# Reading a nanobody interface against a DUF5062 protein

The starting design is a nanobody that sits against the helices and adjoining loops of a bacterial DUF5062 domain-containing protein.

Target sequence: MKKNKNKNNNDAKLLKKAMELGFSFAKKQGYGDLEKTVSSTERVECIYRLLIQSKQITPLAVDQENGVNMKHKLVLWITRLLPPDHELLQ

Starting nanobody: QVQLVESGGGVVQPGRSLRLSCAASGFTSGIRTMGWYRQAPGKQRELVARIYIKIGITNYADSVKGRFTISRDNSKNTMYLQMNSLKPEDTAVYYCAASRPGQRGPPKTYWGQGTQVTVSS

Computed backbone of the complex, before any changes:
């Protein structure tokens, strides 16, 4: 595996997986199909806020709630849910 | 410039209700969350309730769940905090806040001046 390139690709794939699960979770919570109704720039924040409301993740400190850090929270969230031997965790 | 003006604070007996209002002006796009914080004497400022404007997702401190409700009226650009079943421990200065997210740096938070809520024991 190449070092930084492969790590960045796995983080992007983990984020994609987290967003897929997050949109499915939103449907189950009654928010409908958020992927179709929320712009691409707002989707991460919507899922982040939904997961906090549902106690799936803890909120970032207020001064740390930016786009990059919200994405990282979602990546950490999905890594806790995947089987330990999942290819994205290797 | 974003301006936030709170109203509705006062002195009430335990078990009674108050409704706080926060009128926002001067902001258009970029504000993603609004909320209420409170600070009691000798304590740190704490989050009470927060709403994500786009779809109305809310977060509450555990101490106020089931008693307080945050809501927003988009047509009036006004946010509310309905405070029911008030307790002496709810006594504090309540602050309205609005936040714009950053990409890499801290979000920009705008604060109101605060309104006193006193629940007499």
């Amino acid at each position: 595996m190449k070092k930084n390139k492969n790590k960045n690709n796995n983080d992007a794939k983990l984020l994609k997986k987290a967003m897929e699960l997050g949109f499915s979770f939103a449907k189950k919570q009654g928010y409908g199909d958020l992927e179709k109704t929320v712009s691409s720039t707002e989707r991460v924040e919507c899922i982040y806020r939904l997961l906090i409301q549902s106690k799936q993740i803890t909120p970032l400190a207020v001064d740390q709630e930016n786009g990059v850090n919200m994405k990282h929270k979602l990546v950490l969230w999905i890594t806790r849910l995947l089987p330990p031997d999942h290819e994205l965790l290797q | 410039q974003v301006q936030l003006v709170e109203s509705g604070g006062g002195v009430v007996q335990p078990g009674r209700s108050l409704r706080l209002s926060c009128a926002a002006s001067g902001f258009t796009s970029g504000i993603r969350t609004m909320g209420w914080y409170r600070q009691a004497p000798g304590k740190q400022r704490e989050l009470v309730a927060r709403i994500y404007i786009k779809i109305g997702i809310t977060n509450y401190a555990d101490s106020v769940k089931g008693r307080f409700t945050i809501s927003r009226d988009n047509s009036k650009n006004t946010m509310y905090l309905q405070m029911n079943s008030l307790k002496p421990e709810d006594t504090a200065v309540y602050y309205c806040a609005a936040s714009r997210p950053g990409q890499r740096g801290p979000p920009k938070t705008y604060w109101g001046q605060g309104t006193q809520v006193t629940v007499s024991s």

The binder's CDR1 and CDR2 loops meet target Glu42 and Glu45, and CDR2 also covers target Tyr31, Cys46 and Arg49. CDR3 runs along the target from Val62 to Val68. Numbering is sequential along each chain and follows no antibody scheme.

All structures and outcomes here are computed, and none is confirmed by experiment. Each variant is made from and compared with the reference, meaning the best design so far.

## 1. Position 52

Q: Suppose we change binder tyrosine 52 to lysine. The tyrosine rests against target Glu45, Cys46 and Arg49. What would happen to binding?

A: It would probably weaken, so tyrosine stays. The variant cannot be placed reliably. Lysine may lose the ring's broad packing while bringing positive charge near target Arg49.

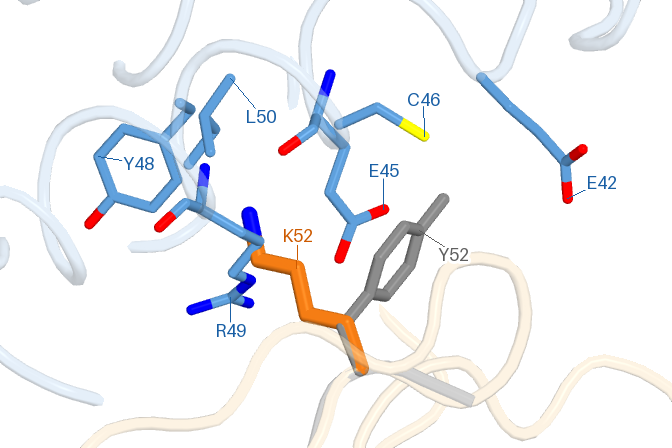
Tyrosine 52 (gray) to lysine (orange), overlaid on the reference pose, with target Glu45, Cys46 and Arg49 (blue). Dashes in these pictures mark polar contacts in a single prediction; the text follows the consensus of the predictions, so the two can differ.

## 2. Positions 32, 103, 105 and 107

Q: Would you keep a variant changing binder arginine 32 to serine, glutamine 103 to phenylalanine, glycine 105 to serine and proline 107 to tyrosine? The arginine pairs with target Glu42 and Glu45, and the others line the target's Val62 to Val68 stretch.

A: Drop it; predicted binding suffers. No dependable structure emerges, and no single change can be blamed.

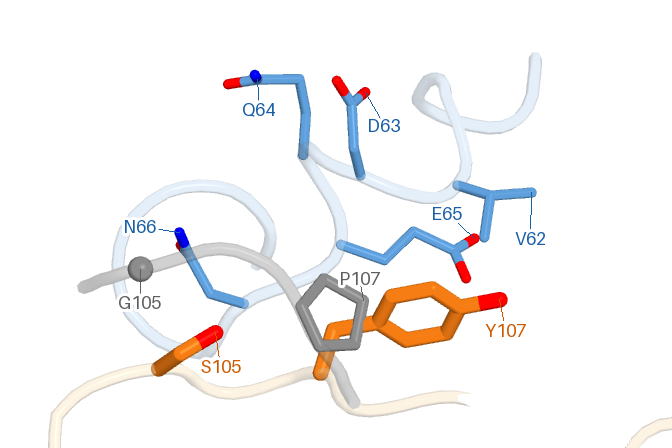
Proline 107 to tyrosine and glycine 105 to serine, overlaid on the reference pose beside target Val62 through Asn66.

## 3. Position 102

Q: Binder Gly102 shares a backbone hydrogen bond with target Gly67. Would changing glycine 102 to histidine be expected to raise or lower binding?

A: Raise it, most likely, and this becomes the reference. The bond persists, while binder Tyr37, Asn59 and Gln103 gain packing against target Val62, Ile52 and Gly67, respectively. Histidine adds no clear contact itself, so it may help by making the loop less flexible.

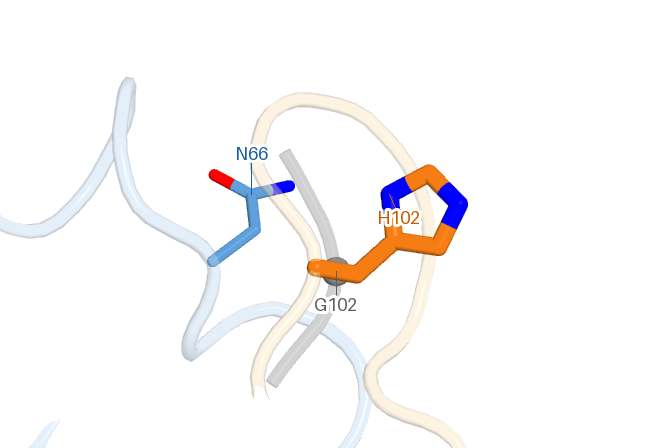
Glycine 102 to histidine, beside target Asn66.

## 4. Position 104

Q: Suppose we change binder arginine 104 to asparagine. The arginine leans on target Val68, and its backbone hydrogen-bonds to target Asn66. How would binding respond?

A: It is predicted to weaken greatly, so the reference stands. Lost packing by the long side chain might matter in this version of the loop, but the modelled complex is too uncertain to tell.

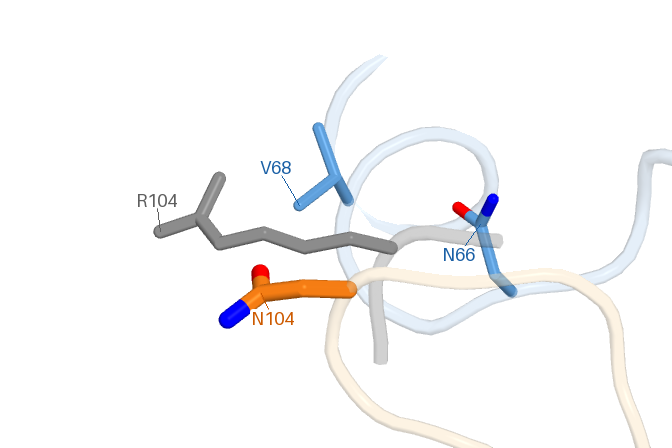
Arginine 104 to asparagine, with target Asn66 and Val68.

## 5. Positions 32, 103, 105 and 107

Q: Would you keep a variant changing binder arginine 32 to asparagine, glutamine 103 to tyrosine, glycine 105 to threonine and proline 107 to phenylalanine? The arginine forms salt bridges with target Glu42 and Glu45, and the rest contact the target between Asp63 and Val68.

A: Drop it; computed binding suffers badly. The new rings could crowd CDR3, though there is no reliable pose and the changes cannot be separated.

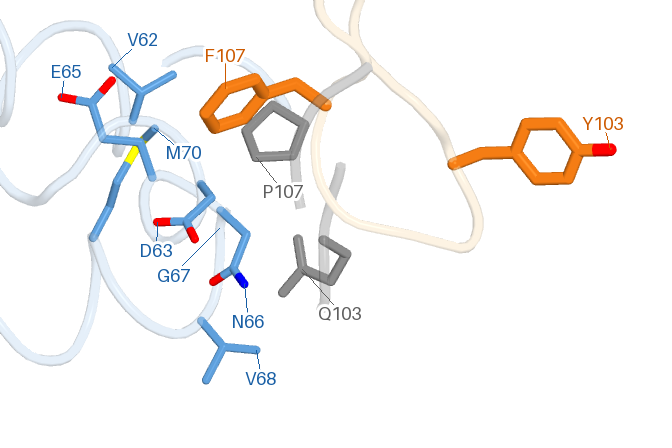
Glutamine 103 to tyrosine and proline 107 to phenylalanine, overlaid on the reference pose near target Asp63, Glu65 and Val68.

## 6. Positions 55, 59, 106 and 109

Q: Binder Ile55 touches target Tyr31, Leu34 and Cys46. Binder Asn59 meets target Ile52, Pro106 meets target Asp63, and Thr109 grazes target Val62. Would changing isoleucine 55 to lysine, asparagine 59 to methionine, proline 106 to arginine and threonine 109 to valine raise or lower binding?

A: Lower it sharply, the prediction says, so none is kept. The placement is uncertain. Putting lysine's charge in a hydrophobic patch is one possible cause among several.

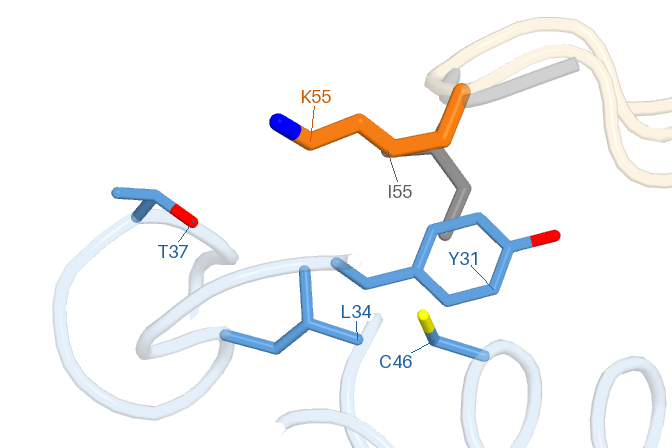
Isoleucine 55 to lysine, overlaid on the reference pose with target Tyr31, Leu34 and Cys46.

## 7. Position 54

Q: Suppose we change binder lysine 54 to phenylalanine. The lysine lies against target Glu42 in a salt bridge. What would happen?

A: Predicted binding falls steeply, and lysine stays. No trustworthy pose results, but a neutral ring cannot pair with glutamate's charge, which plausibly explains the loss.

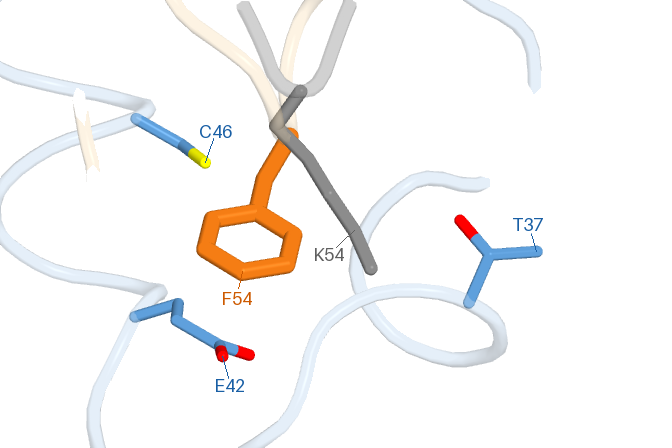
Lysine 54 to phenylalanine, with target Thr37, Glu42 and Cys46.

## 8. Position 107

Q: Binder Pro107 sits against target Asp63 and Glu65. Would you keep or drop a change of proline 107 to lysine?

A: Drop it; modelled binding is much poorer, with no settled placement. Although the acidic neighbours seem to invite lysine, proline's compact shape and constrained backbone may matter more.

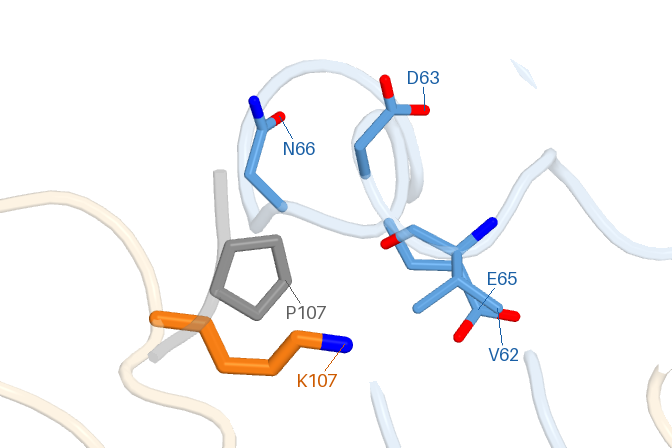
Proline 107 to lysine, overlaid on the reference pose near target Asp63 and Glu65.

## 9. Position 105

Q: The backbone of binder Gly105 hydrogen-bonds to target Asn66. Would changing glycine 105 to isoleucine be expected to raise or lower binding?

A: Most likely lower it a great deal, so glycine stays. The structure is uncertain, but a side chain that branches next to the backbone may fit this loop poorly.

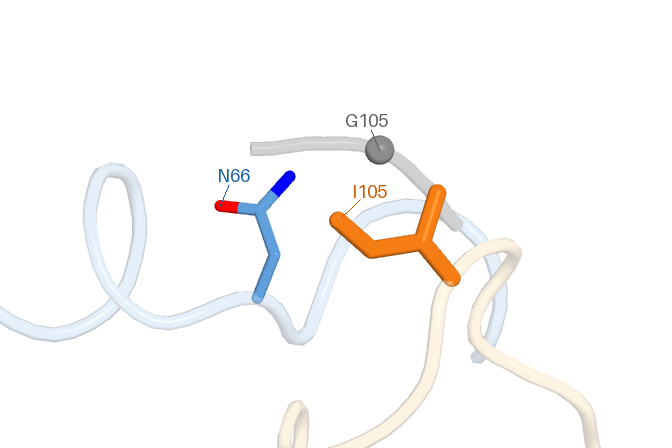
Glycine 105 to isoleucine, overlaid on the reference pose beside target Asn66.

## 10. Position 101

Q: Suppose we change binder proline 101 to histidine. The proline only brushes target Glu45. What would happen to binding?

A: It is expected to weaken severely, and the change is dropped. The variant has no convincing pose, and so faint an original contact does not explain the loss.

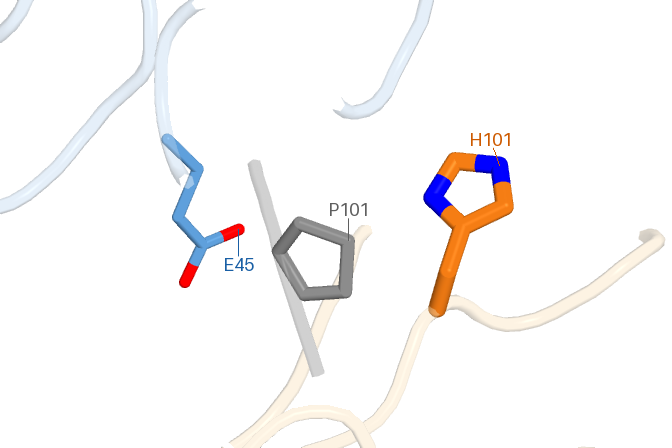
Proline 101 to histidine, overlaid on the reference pose beside target Glu45.

## 11. Position 33

Q: Binder Thr33 lightly touches target Glu45 and Arg49. Would you keep or drop a change of threonine 33 to isoleucine?

A: Drop it; predicted binding suffers heavily. A larger, nonpolar group may sit badly beside these charges, though no firm structure shows this.

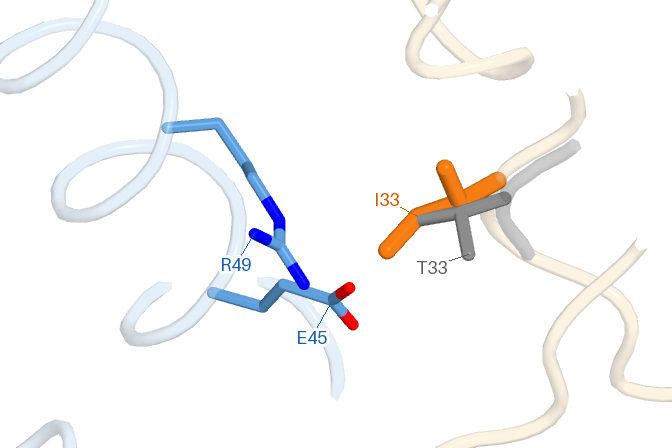
Threonine 33 to isoleucine, with target Glu45 and Arg49.

## 12. Positions 33, 101, 103 and 104

Q: Binder Thr33 and Pro101 skim target Glu45, while binder Gln103 and Arg104 hold target Asn66 through Val68. Would changing threonine 33 to serine, proline 101 to isoleucine, glutamine 103 to alanine and arginine 104 to asparagine raise or lower binding?

A: Raise it greatly, by prediction, and all four enter the reference. Binder Ile101 packs against target Glu45, Asn66 and Met70, and Ala103 keeps the backbone bonds to target Gly67 and Val68. Binder Ser33 has no steady contact, and Asn104 only faint ones.

Elsewhere, binder Tyr52 gains a hydrogen bond to target Arg49, and binder Pro107 replaces Tyr37 against target Val62. Binder Arg50 loses both its salt bridge to target Glu65 and its unfavourable closeness to target Arg49.

The new packing may contribute, but no change earns the credit alone. Asn104 fares badly by itself in variant 4, so its cost apparently depends on its neighbours or is outweighed.

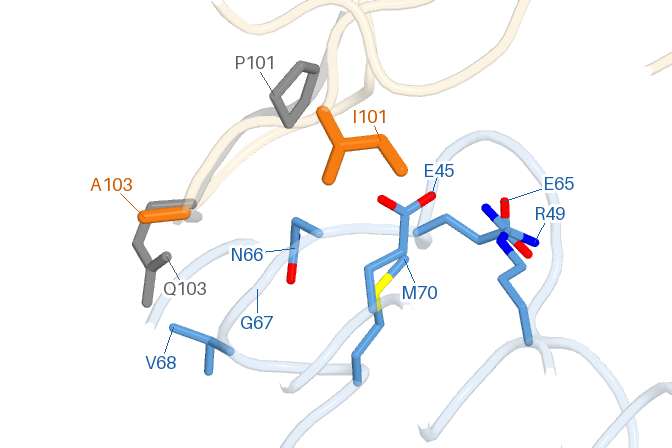
Glutamine 103 to alanine and proline 101 to isoleucine, with target Glu45, Asn66, Gly67, Val68 and Met70.

## 13. Position 107

Q: Suppose we change binder proline 107 to histidine. The proline now rests on target Val62 and Asp63. How would binding respond?

A: It is predicted to weaken drastically, with no reliable pose, so proline stays. As with lysine, losing proline's hold on the loop's shape is a plausible cause.

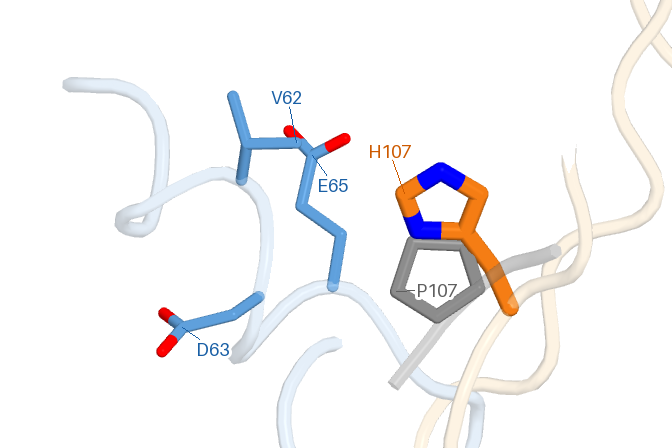
Proline 107 to histidine, overlaid on the reference pose near target Val62, Asp63 and Glu65.

## 14. Position 32

Q: Binder Arg32 lies against target Glu42 and Glu45, forming a salt bridge with the latter. Would you keep or drop a change of arginine 32 to serine?

A: Keep it; predicted binding improves, giving a new reference. Ser32 hydrogen-bonds to target Glu45, perhaps satisfying it without the cost of immobilising a long side chain. The same change appears in variant 2, so a losing group need not condemn each member.

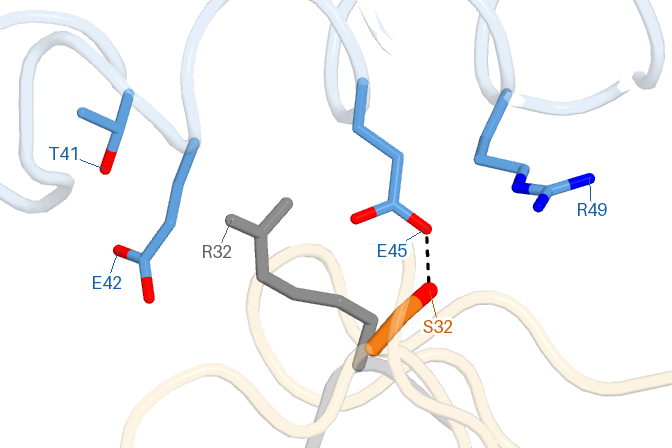
Arginine 32 to serine, with target Glu42 and Glu45.

## 15. Position 57

Q: Binder Ile57 nestles among target Tyr31, Arg49, Leu50 and Gln53. Would changing isoleucine 57 to tryptophan be expected to raise or lower binding?

A: Most likely lower it by a wide margin, so isoleucine stays. Tryptophan reaches target Phe23, Ala26, Tyr31, Leu34, Cys46 and Ile47 and hydrogen-bonds to the backbone of target Gly32. However, binder Tyr52 loses its bond to target Arg49, binder Arg50 approaches that like charge, and binder Ile55 and Pro107 lose some packing. Accommodating the large ring seems to disturb the wider interface.

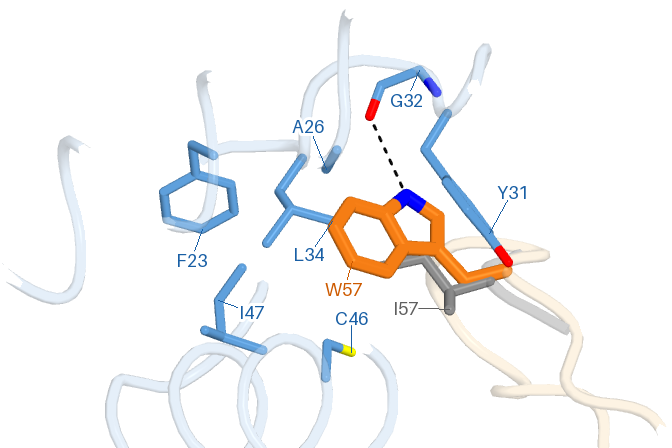
Isoleucine 57 to tryptophan, with the reference binder overlaid on the new pose near target Phe23, Tyr31, Leu34 and Ile47.

## 16. Position 105

Q: Suppose we change binder glycine 105 to glutamine. The glycine's backbone still bonds to target Asn66. What would happen?

A: Predicted binding hardly shifts, and the reference keeps glycine. Gln105 only grazes target Asn66, while binder Pro107 gains packing on target Glu65, possibly in compensation. Glutamine may fit more easily than isoleucine because it is unbranched near the backbone, though the surrounding loop also differs now.

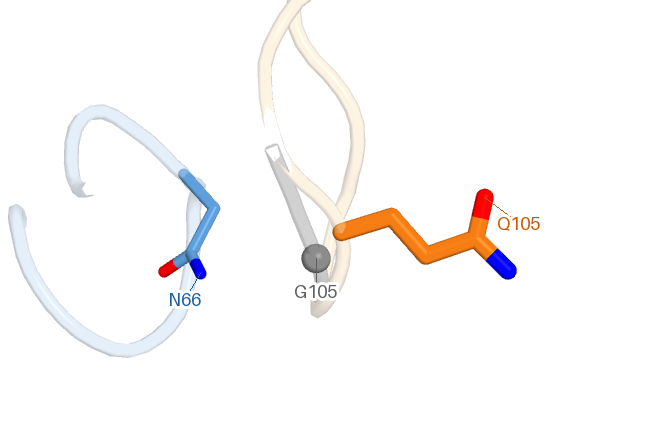
Glycine 105 to glutamine, beside target Asn66.

## 17. Position 106

Q: Binder Pro106 presses against target Asp63. Would you keep or drop a change of proline 106 to tyrosine?

A: Drop it; computed binding is far weaker, and the placement is doubtful. This proline may help shape CDR3 in a way that bulky tyrosine cannot.

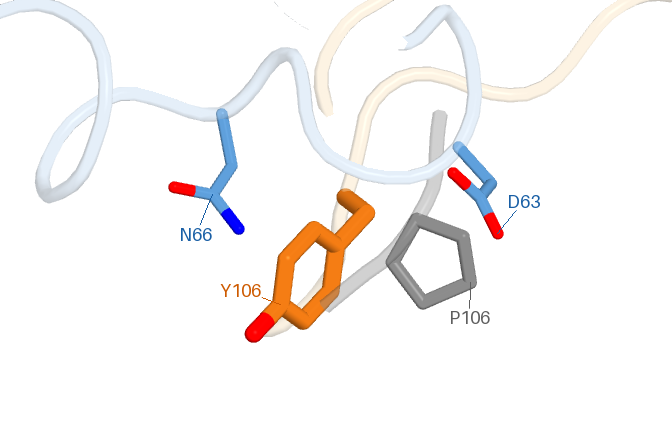
Proline 106 to tyrosine, overlaid on the reference pose near target Asp63 and Asn66.

## 18. Position 57

Q: Binder Ile57 contacts target Tyr31, Arg49, Leu50 and Gln53. Would changing isoleucine 57 to glutamate be expected to raise or lower binding?

A: Lower it sharply, most likely, so the reference stands. The binder adopts a different pose, with Glu57 just brushing target Pro59. The original site seems to need nonpolar packing despite the nearby arginine.

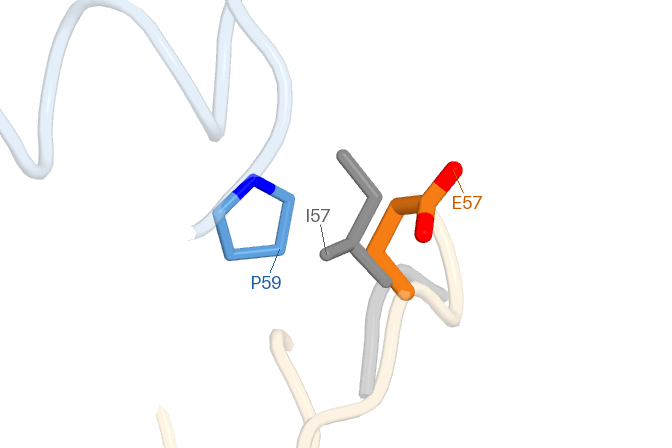
Isoleucine 57 to glutamate, with the reference binder overlaid on the new pose near target Pro59.

## 19. Positions 32, 52, 55 and 103

Q: Suppose we change binder serine 32 to lysine, tyrosine 52 to glycine, isoleucine 55 to leucine and alanine 103 to leucine. On the target, the serine bonds to Glu45, the tyrosine to Arg49 and the alanine to Gly67 and Val68, while the isoleucine touches Tyr31 and Cys46. What would happen?

A: Binding is predicted to weaken greatly, and the variant is dropped. Removing the tyrosine ring is a reasonable suspect, but the structure is unreliable and any of the changes could contribute.

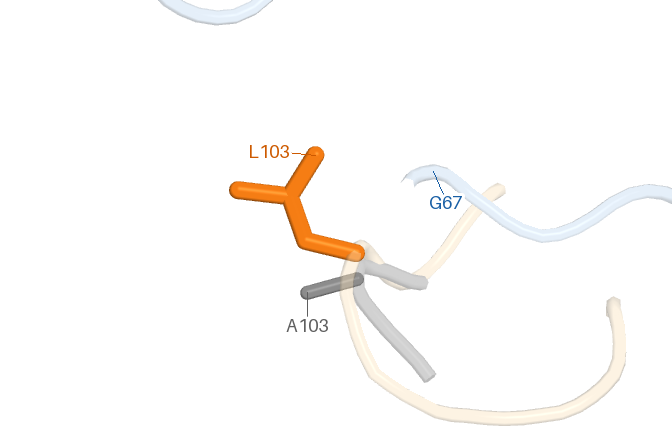
Alanine 103 to leucine, beside target Gly67.

## What this target wants from a binder

The best design overall is variant 14, with far better predicted binding than the start and a confidently modelled interface. It carries Ser32, Ser33, Ile101, His102, Ala103 and Asn104.

Final nanobody: QVQLVESGGGVVQPGRSLRLSCAASGFTSGISSMGWYRQAPGKQRELVARIYIKIGITNYADSVKGRFTISRDNSKNTMYLQMNSLKPEDTAVYYCAASRIHANGPPKTYWGQGTQVTVSS

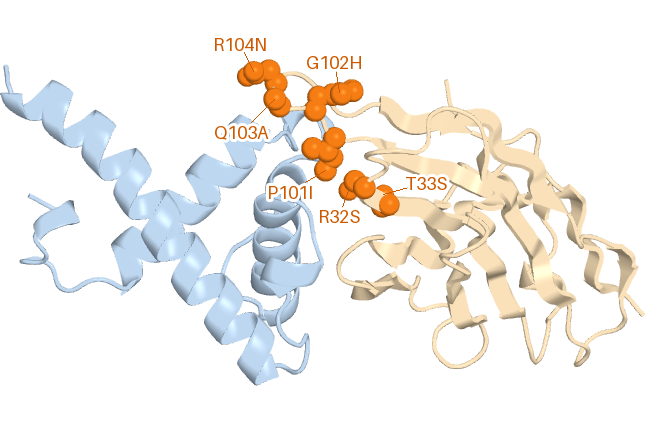
The final complex, with the target pale blue, the binder pale orange and side chains that differ from the start as orange spheres.

In the binder's CDR1 and CDR2, the predictions favor small, polar Ser32 beside target Glu45, positive Lys54 at target Glu42, and aromatic Tyr52 packing and hydrogen-bonding with target Arg49. Medium-sized hydrophobic side chains, Ile55 and Ile57, suit the patch around target Tyr31, Cys46 and Leu50.

In CDR3, they favor a loop whose backbone at positions 102, 103 and 105 bonds to target Asn66 through Val68, with histidine preferred to glycine at 102. Binder Pro106 and Pro107 supply compact packing around target Val62 and Asp63. Hydrophobic Ile101, reaching target Met70, and small Ala103 are supported only as part of a group.

The predictions argue against charge or great bulk at binder position 57, isoleucine at 33 or 105, histidine at 101, and giving up Tyr52, Lys54, Pro106 or Pro107. They favor side chains that fit while leaving the neighbouring contacts intact.